# Side-chain requirements of a minibinder for RimP

A binder to the ribosome assembly cofactor RimP faces a mixed chemical problem. The site combines a β-strand, whose backbone needs hydrogen-bond partners, with a helix bearing both hydrophobic and charged side chains, and a lysine-rich tail. The target here comes from Mycoplasmatota, and the binder has 66 residues.

Target sequence: MTLETAIIQTFENVISAKFEVENNIKFLRVQTNLRDLKQIEELTRKISNFIDNFSSDNNQFYLDVLSQGTDTKLDFAKLENHINEHIQVWLNKDEFVLGYLLDKQENIITLEINVKGRKKKQNFNLEQILQINSYIKIQKNKQGKKWTKKEKQKMKH

Starting binder: QELSFEEAAEFLQSLGEEAGAYRIRIIQERPANGKRIYVSIIVEFPDGKAVLEIEPDRFRFRVEER

All structures and outcomes are computed, not measured, so the effects on binding may be mistaken. Every replacement is in the binder, and the starting design is the first lead.

## The paired strand and neighbouring helices

The first mutant is Glu7→Asp + Ala9→Gly + Ile26→Tyr + Pro31→Ala. Binder Ala9 touches target Leu37, and Ile26 lies against target Leu37, Ile40 and Glu41; the other two contribute little contact. Computed binding goes down. Tyr26 keeps its backbone bond to target Val65 but leaves Leu37 and Ile40, while Gly9 only grazes Leu37. Poorer coverage of this hydrophobic patch is a plausible cause.

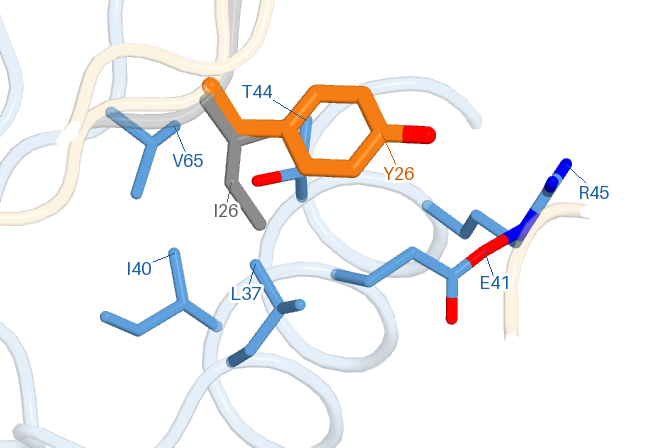
Ile26→Tyr beside target Leu37, Ile40, Glu41 and Thr44, with the old side chain gray, the new one orange and target residues blue. In every panel, a dashed line is a polar contact in that particular model; only those that persist from model to model count as bonds in the text.

Tyr22→Phe + Ile26→Arg + Ile27→Met + Leu52→Ile again alters position 26. Binder Tyr22 touches target Thr70, Ile27 rests on target Tyr62 and Asp64, and Leu52 has no regular partner. The mutant underperforms in silico. No reliable binding mode emerges, so a mismatch between arginine and the hydrophobic patch remains conjecture.

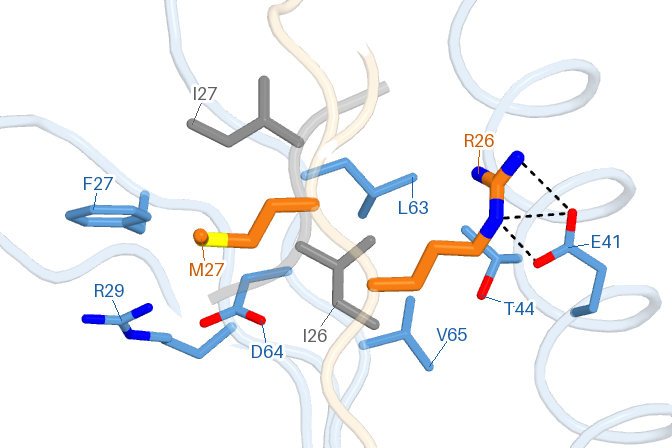
Ile26→Arg + Ile27→Met near target Glu41, Thr44 and Asp64.

In Ile24→Ala + Arg25→Lys, the original isoleucine covers target Leu37 and Ile40, and the arginine forms a salt bridge with target Asp64. The pair is predicted to destabilize the complex. Ala24 still bonds to target Ser67 through its backbone, but the binder moves and loses both the packing and the bridge. Either loss could matter.

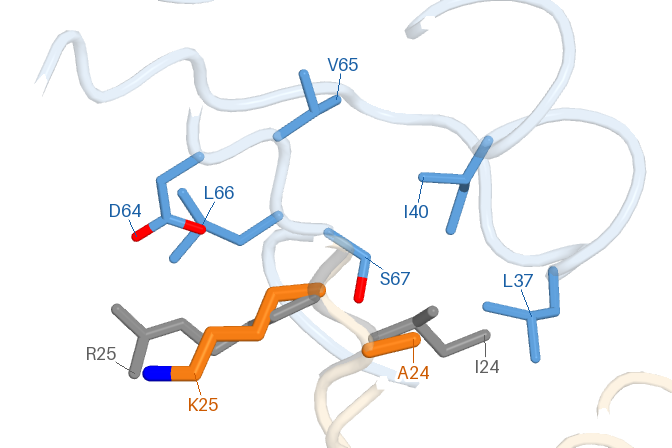
Ile24→Ala + Arg25→Lys near target Leu37, Ile40 and Asp64, with the old binder overlaid on the new pose.

Leu52→Arg + Phe61→Met concerns peripheral residues, of which only the phenylalanine brushes the target, at Met155 and Lys156. Computed binding is essentially unchanged. Neither new residue finds a lasting partner, which probably explains the indifference.

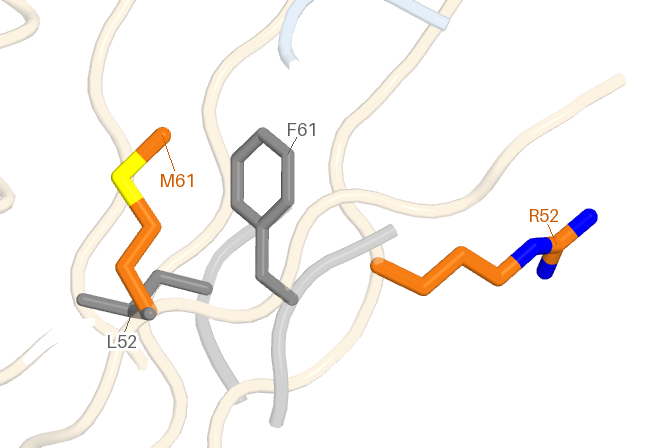
Leu52→Arg + Phe61→Met, with the old binder overlaid on the new pose and no target residue close enough to draw.

Glu7→Pro + Ile26→Val + Ile27→Leu + Glu29→Ala revisits the strand, where binder Ile26 faces the target helix and both Ile27 and Glu29 touch target Tyr62; Glu7 has no steady partner. The mutant performs about as well as the current lead in silico, and is not retained. In a shifted pose, Val26 meets target Thr44 and still pairs with Val65, and Ala29 still reaches target Tyr62. Conservative changes at 26 and 27 appear tolerable.

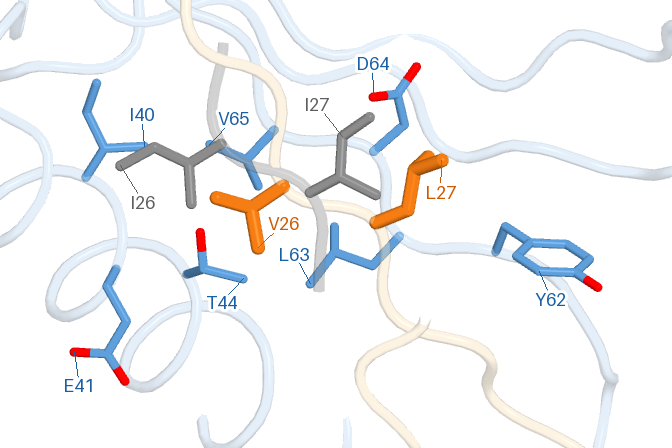
Ile26→Val + Ile27→Leu near target Ile40, Thr44, Tyr62 and Asp64.

Ala9→Phe enlarges a helix residue that touches only target Leu37. It is predicted to stabilize the complex and becomes the current lead. The ring spans target Leu37, Lys38 and Glu41, probably burying the leucine together with the aliphatic stems of its charged neighbours.

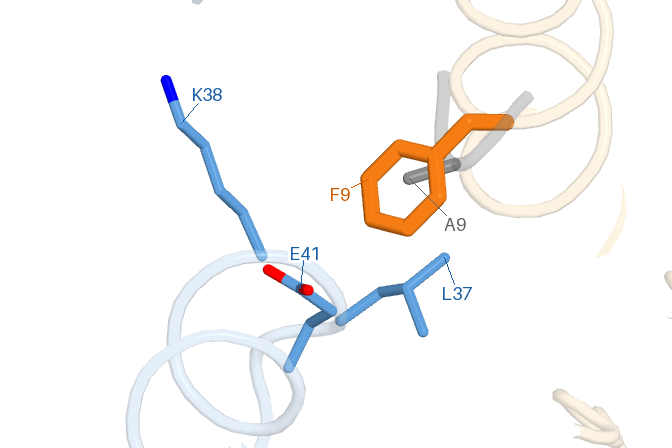
Ala9→Phe beside target Leu37, Lys38 and Glu41, with the old binder overlaid on the new pose.

Glu10→Met + Glu17→Lys + Arg25→Leu + Glu29→Thr replaces four charged residues. Binder Glu10 skims the target's tail, Glu17 touches target Lys140 and bonds to the Asn141 backbone, Arg25 bridges to target Asp64, and Glu29 touches target Tyr62. Computed binding falls sharply. Leu25 meets Asp64 without a compensating charge, and Lys17 leaves the tail as the binder shifts. The lost polar pairings probably contribute.

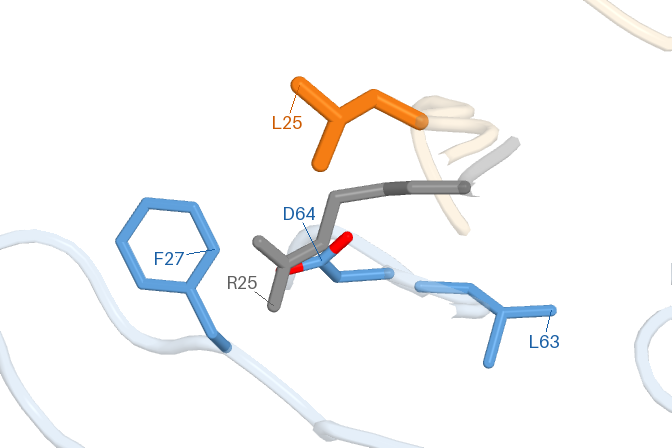
Arg25→Leu near target Phe27, Leu63 and Asp64, with the old binder overlaid on the new pose.

## The rim and the ends of the strand

Phe59→Trp + Arg62→Tyr changes two residues in the binder's fourth strand, neither in regular contact with the target. The mutant outperforms the current lead in silico and succeeds it. The new residues also lack steady partners, but the binder repositions, bringing Phe45 and Asp47 to target Ile138 and Pro46 to target Tyr135. The benefit may therefore be indirect.

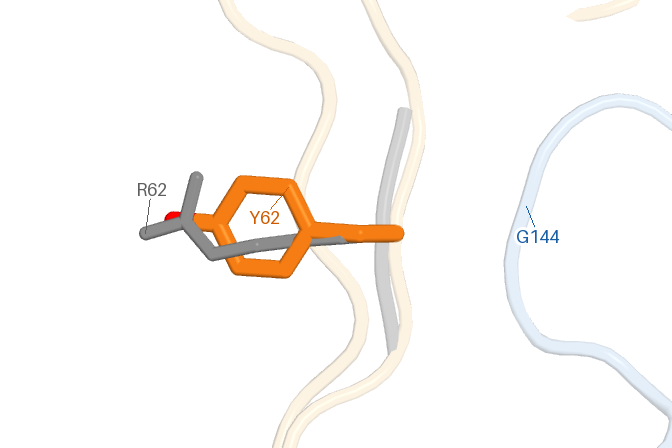
Arg62→Tyr near target Gly144, with the old binder overlaid on the new pose.

Next comes Arg23→Trp + Glu29→Tyr + Arg30→Leu + Glu65→Trp. Binder Arg23 touches target Leu66, Glu29 touches target Tyr62, and Glu65 has no partner. Arg30 lies along target Ile51, Phe61 and Leu63 while bonding to Ser48 and Asp52. These replacements are predicted to destabilize the complex. Tyr29 gains contacts and Leu30 preserves the packing, but leucine cannot bond to Ser48 or Asp52, a likely cost.

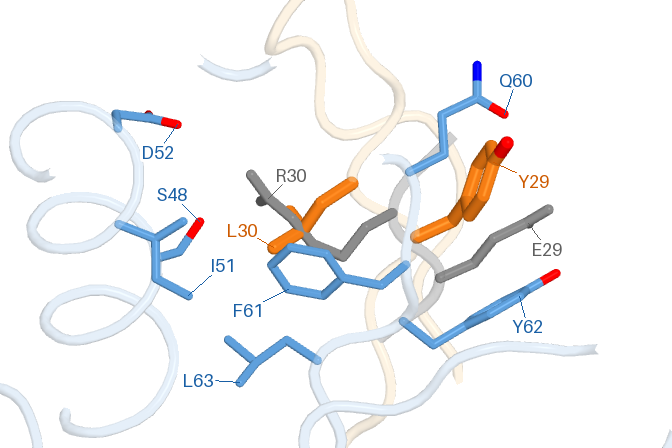
Glu29→Tyr + Arg30→Leu near target Ser48, Ile51, Asp52 and Tyr62.

Ala8→Leu + Ser14→Tyr enlarges two helix residues without steady target contacts. Computed binding holds level, and the current lead stays. The new side chains merely graze target Gln143 and Ile136, respectively, and probably bury little surface.

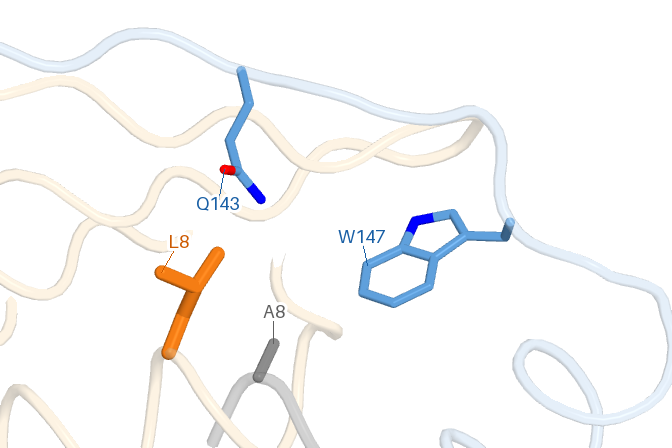
Ala8→Leu near target Gln143 and Trp147.

In Ala8→Gln + Ala21→Ile + Ile24→Leu + Arg66→Asn, the old Ala8 has no partner, Ala21 pairs with the backbone of target Thr70, Ile24 touches target Ile40, and Arg66 rests on target Phe96. The mutant underperforms badly in silico. Contacts from binder positions 66 and 47 disappear, yet Leu24 touches more of the target than isoleucine did. The contacts do not readily explain so large a drop.

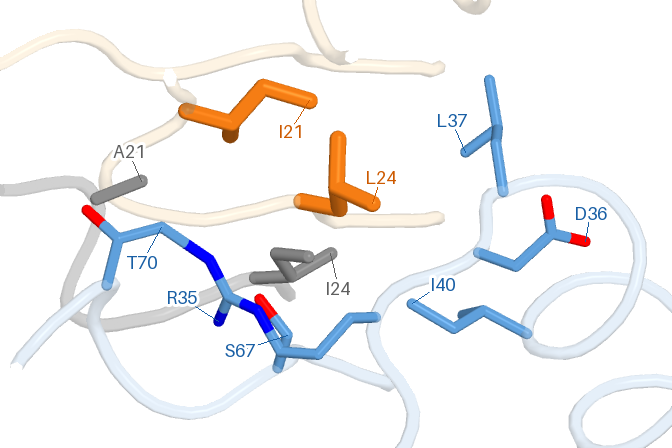
Ala21→Ile + Ile24→Leu near target Leu37, Ile40, Ser67 and Thr70.

## The target's tail and the central patch

Leu3→Val + Leu15→Gln alters one leucine lying against target Trp147 and another with no steady target contact. Computed binding goes down. Val3 no longer reaches the tryptophan, and binder Pro46 and Asp47 lose contacts as the pose changes. Lost hydrophobic packing may be responsible, although Gln15 could also disturb the binder's fold.

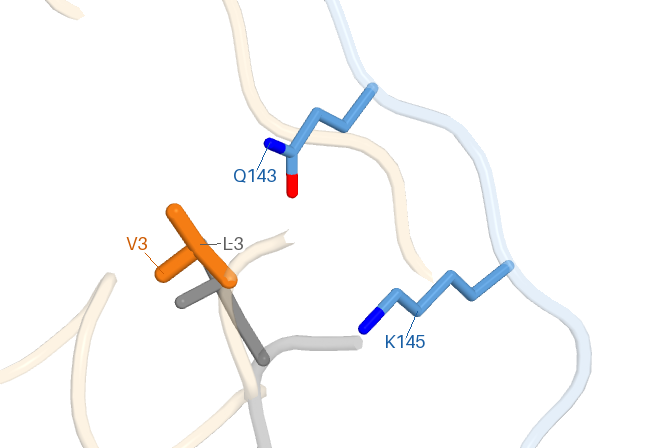
Leu3→Val near target Gln143 and Lys145, with the old binder overlaid on the new pose.

Arg23→Gln + Ile26→Val + Gly48→Arg + Phe61→Leu spans several regions. Binder Arg23 touches target Leu66, Ile26 covers target Ile40, Glu41 and Thr44, Gly48 skims target Ile138, and Phe61 has no regular partner. The combination is predicted to stabilize the complex and becomes the current lead. Val26 keeps the isoleucine's contacts, Gln23 bonds to the backbone of target Ser67, and Arg48 bonds to target Tyr135 while resting on Ile138. In the new pose, binder Leu61 and Leu3 form backbone bonds to the tail at Gln143, with Leu3 also reaching Lys145. Any of these gains could contribute.

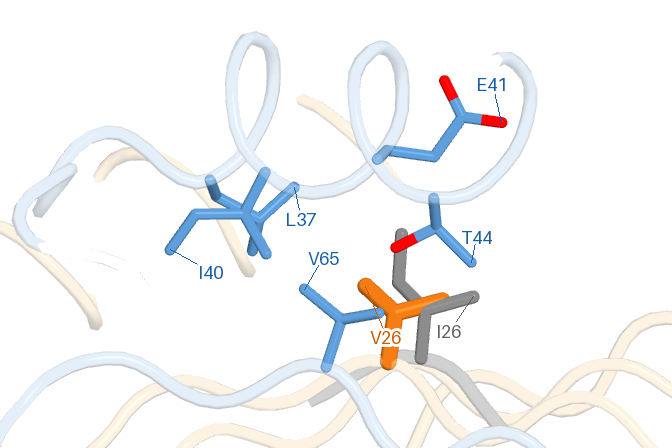
Ile26→Val near target Ile40, Glu41, Thr44 and Val65.

Glu2→Trp + Arg60→Pro replaces a glutamate that brushes target Gln143 and Lys145, and an arginine close to the like-charged target Lys142. Computed binding drops steeply. Trp2 reaches target Glu151, but the binder shifts and its Leu3 loses its bonds to the tail. Proline lacks an amide hydrogen and may disrupt the fourth strand.

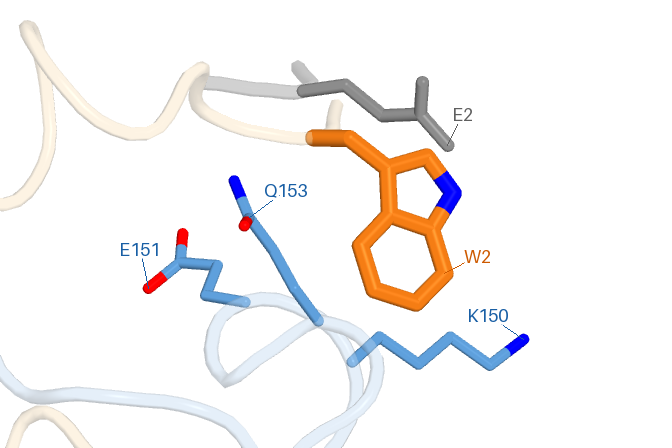
Glu2→Trp near target Lys150, Glu151 and Gln153, with the old binder overlaid on the new pose.

Leu61→Gln changes a residue whose backbone pairs with target Gln143. This single replacement is predicted to destabilize the complex severely. That pairing vanishes, as do the tail bonds of binder Leu3. Glutamine offers the same backbone groups, so a hydrophobic side chain here probably helps position the strand.

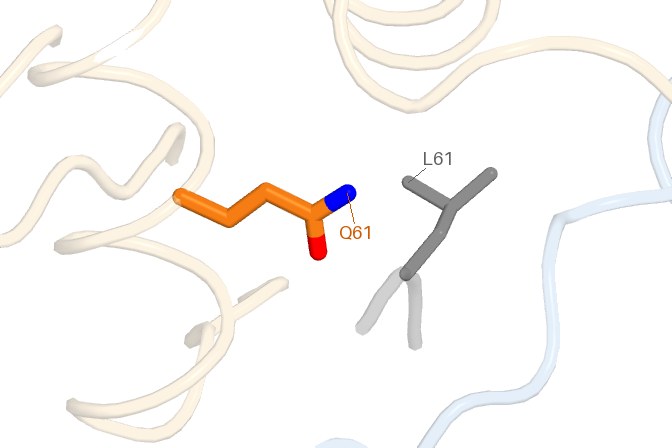
Leu61→Gln, with the old binder overlaid on the new pose and no target residue close enough to draw.

Val26→Ala trims the side chain facing target Ile40, Glu41 and Thr44. The mutant underperforms by a wide margin in silico. Alanine keeps Thr44 and the backbone bond to target Val65, but loses Ile40 and Glu41, and the pose shifts. It appears too small for a space that valine or isoleucine fills.

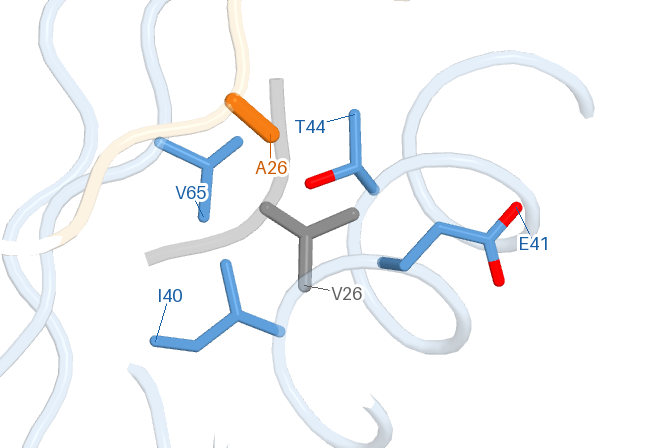
Val26→Ala near target Ile40, Glu41, Thr44 and Val65.

In Tyr22→Glu + Arg48→Met + Pro56→Ile + Leu61→Met, the original residues engage, respectively, target Thr70 and Thr72, Tyr135 and Ile138, Trp147, and Gln143. Computed binding goes down. Met61 reaches Trp147, but the Thr72 packing, the Tyr135 hydrogen bond and the tail bonds from binder positions 56 and 61 are lost. The cost is probably shared.

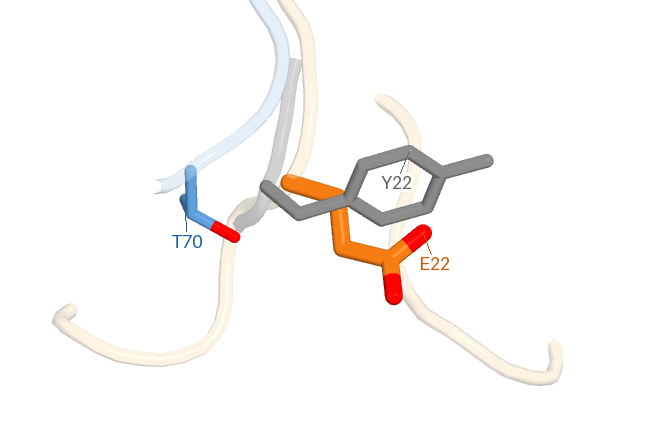
Tyr22→Glu beside target Thr70, with the old binder overlaid on the new pose.

## The interface as a whole

The best design carries Ala9→Phe + Arg23→Gln + Ile26→Val + Gly48→Arg + Phe59→Trp + Phe61→Leu + Arg62→Tyr. It far outperforms the starting binder in silico, with a confidently predicted interface.

Final binder: QELSFEEAFEFLQSLGEEAGAYQIRVIQERPANGKRIYVSIIVEFPDRKAVLEIEPDRWRLYVEER

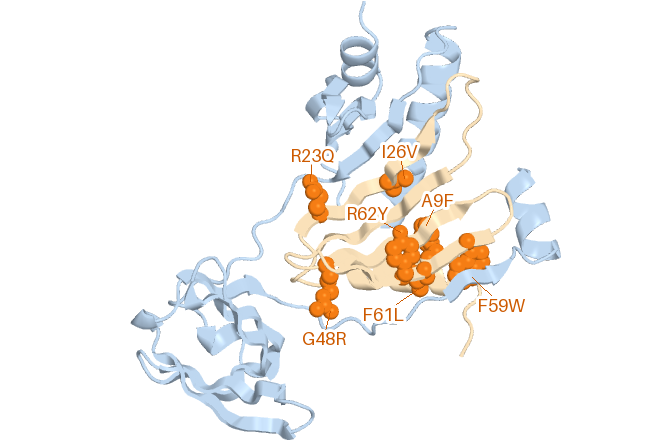
The final complex, with the target pale blue, the binder pale orange and side chains that differ from the start as orange spheres.

The predictions favor a strand, binder residues 22–30, paired with the target backbone from Phe61 to Thr70. Hydrophobic side chains should cover the adjoining helix: phenylalanine at binder position 9 over target Leu37, isoleucine at 24, and valine or isoleucine at 26 against target Ile40. Arginines at binder positions 25 and 30 suit target Asp64 and Asp52, and one at 48 suits target Tyr135, although these assignments rest on combined replacements.

The models also favor backbone pairing with the target's tail, from Gln143 to Trp147, with leucines at binder positions 3 and 61 and tryptophan at 59. The clearest things to avoid are alanine at 26 and glutamine at 61. More tentatively, the predictions disfavor tyrosine or arginine at 26, proline at 60, and trading salt bridges for hydrophobic contact alone.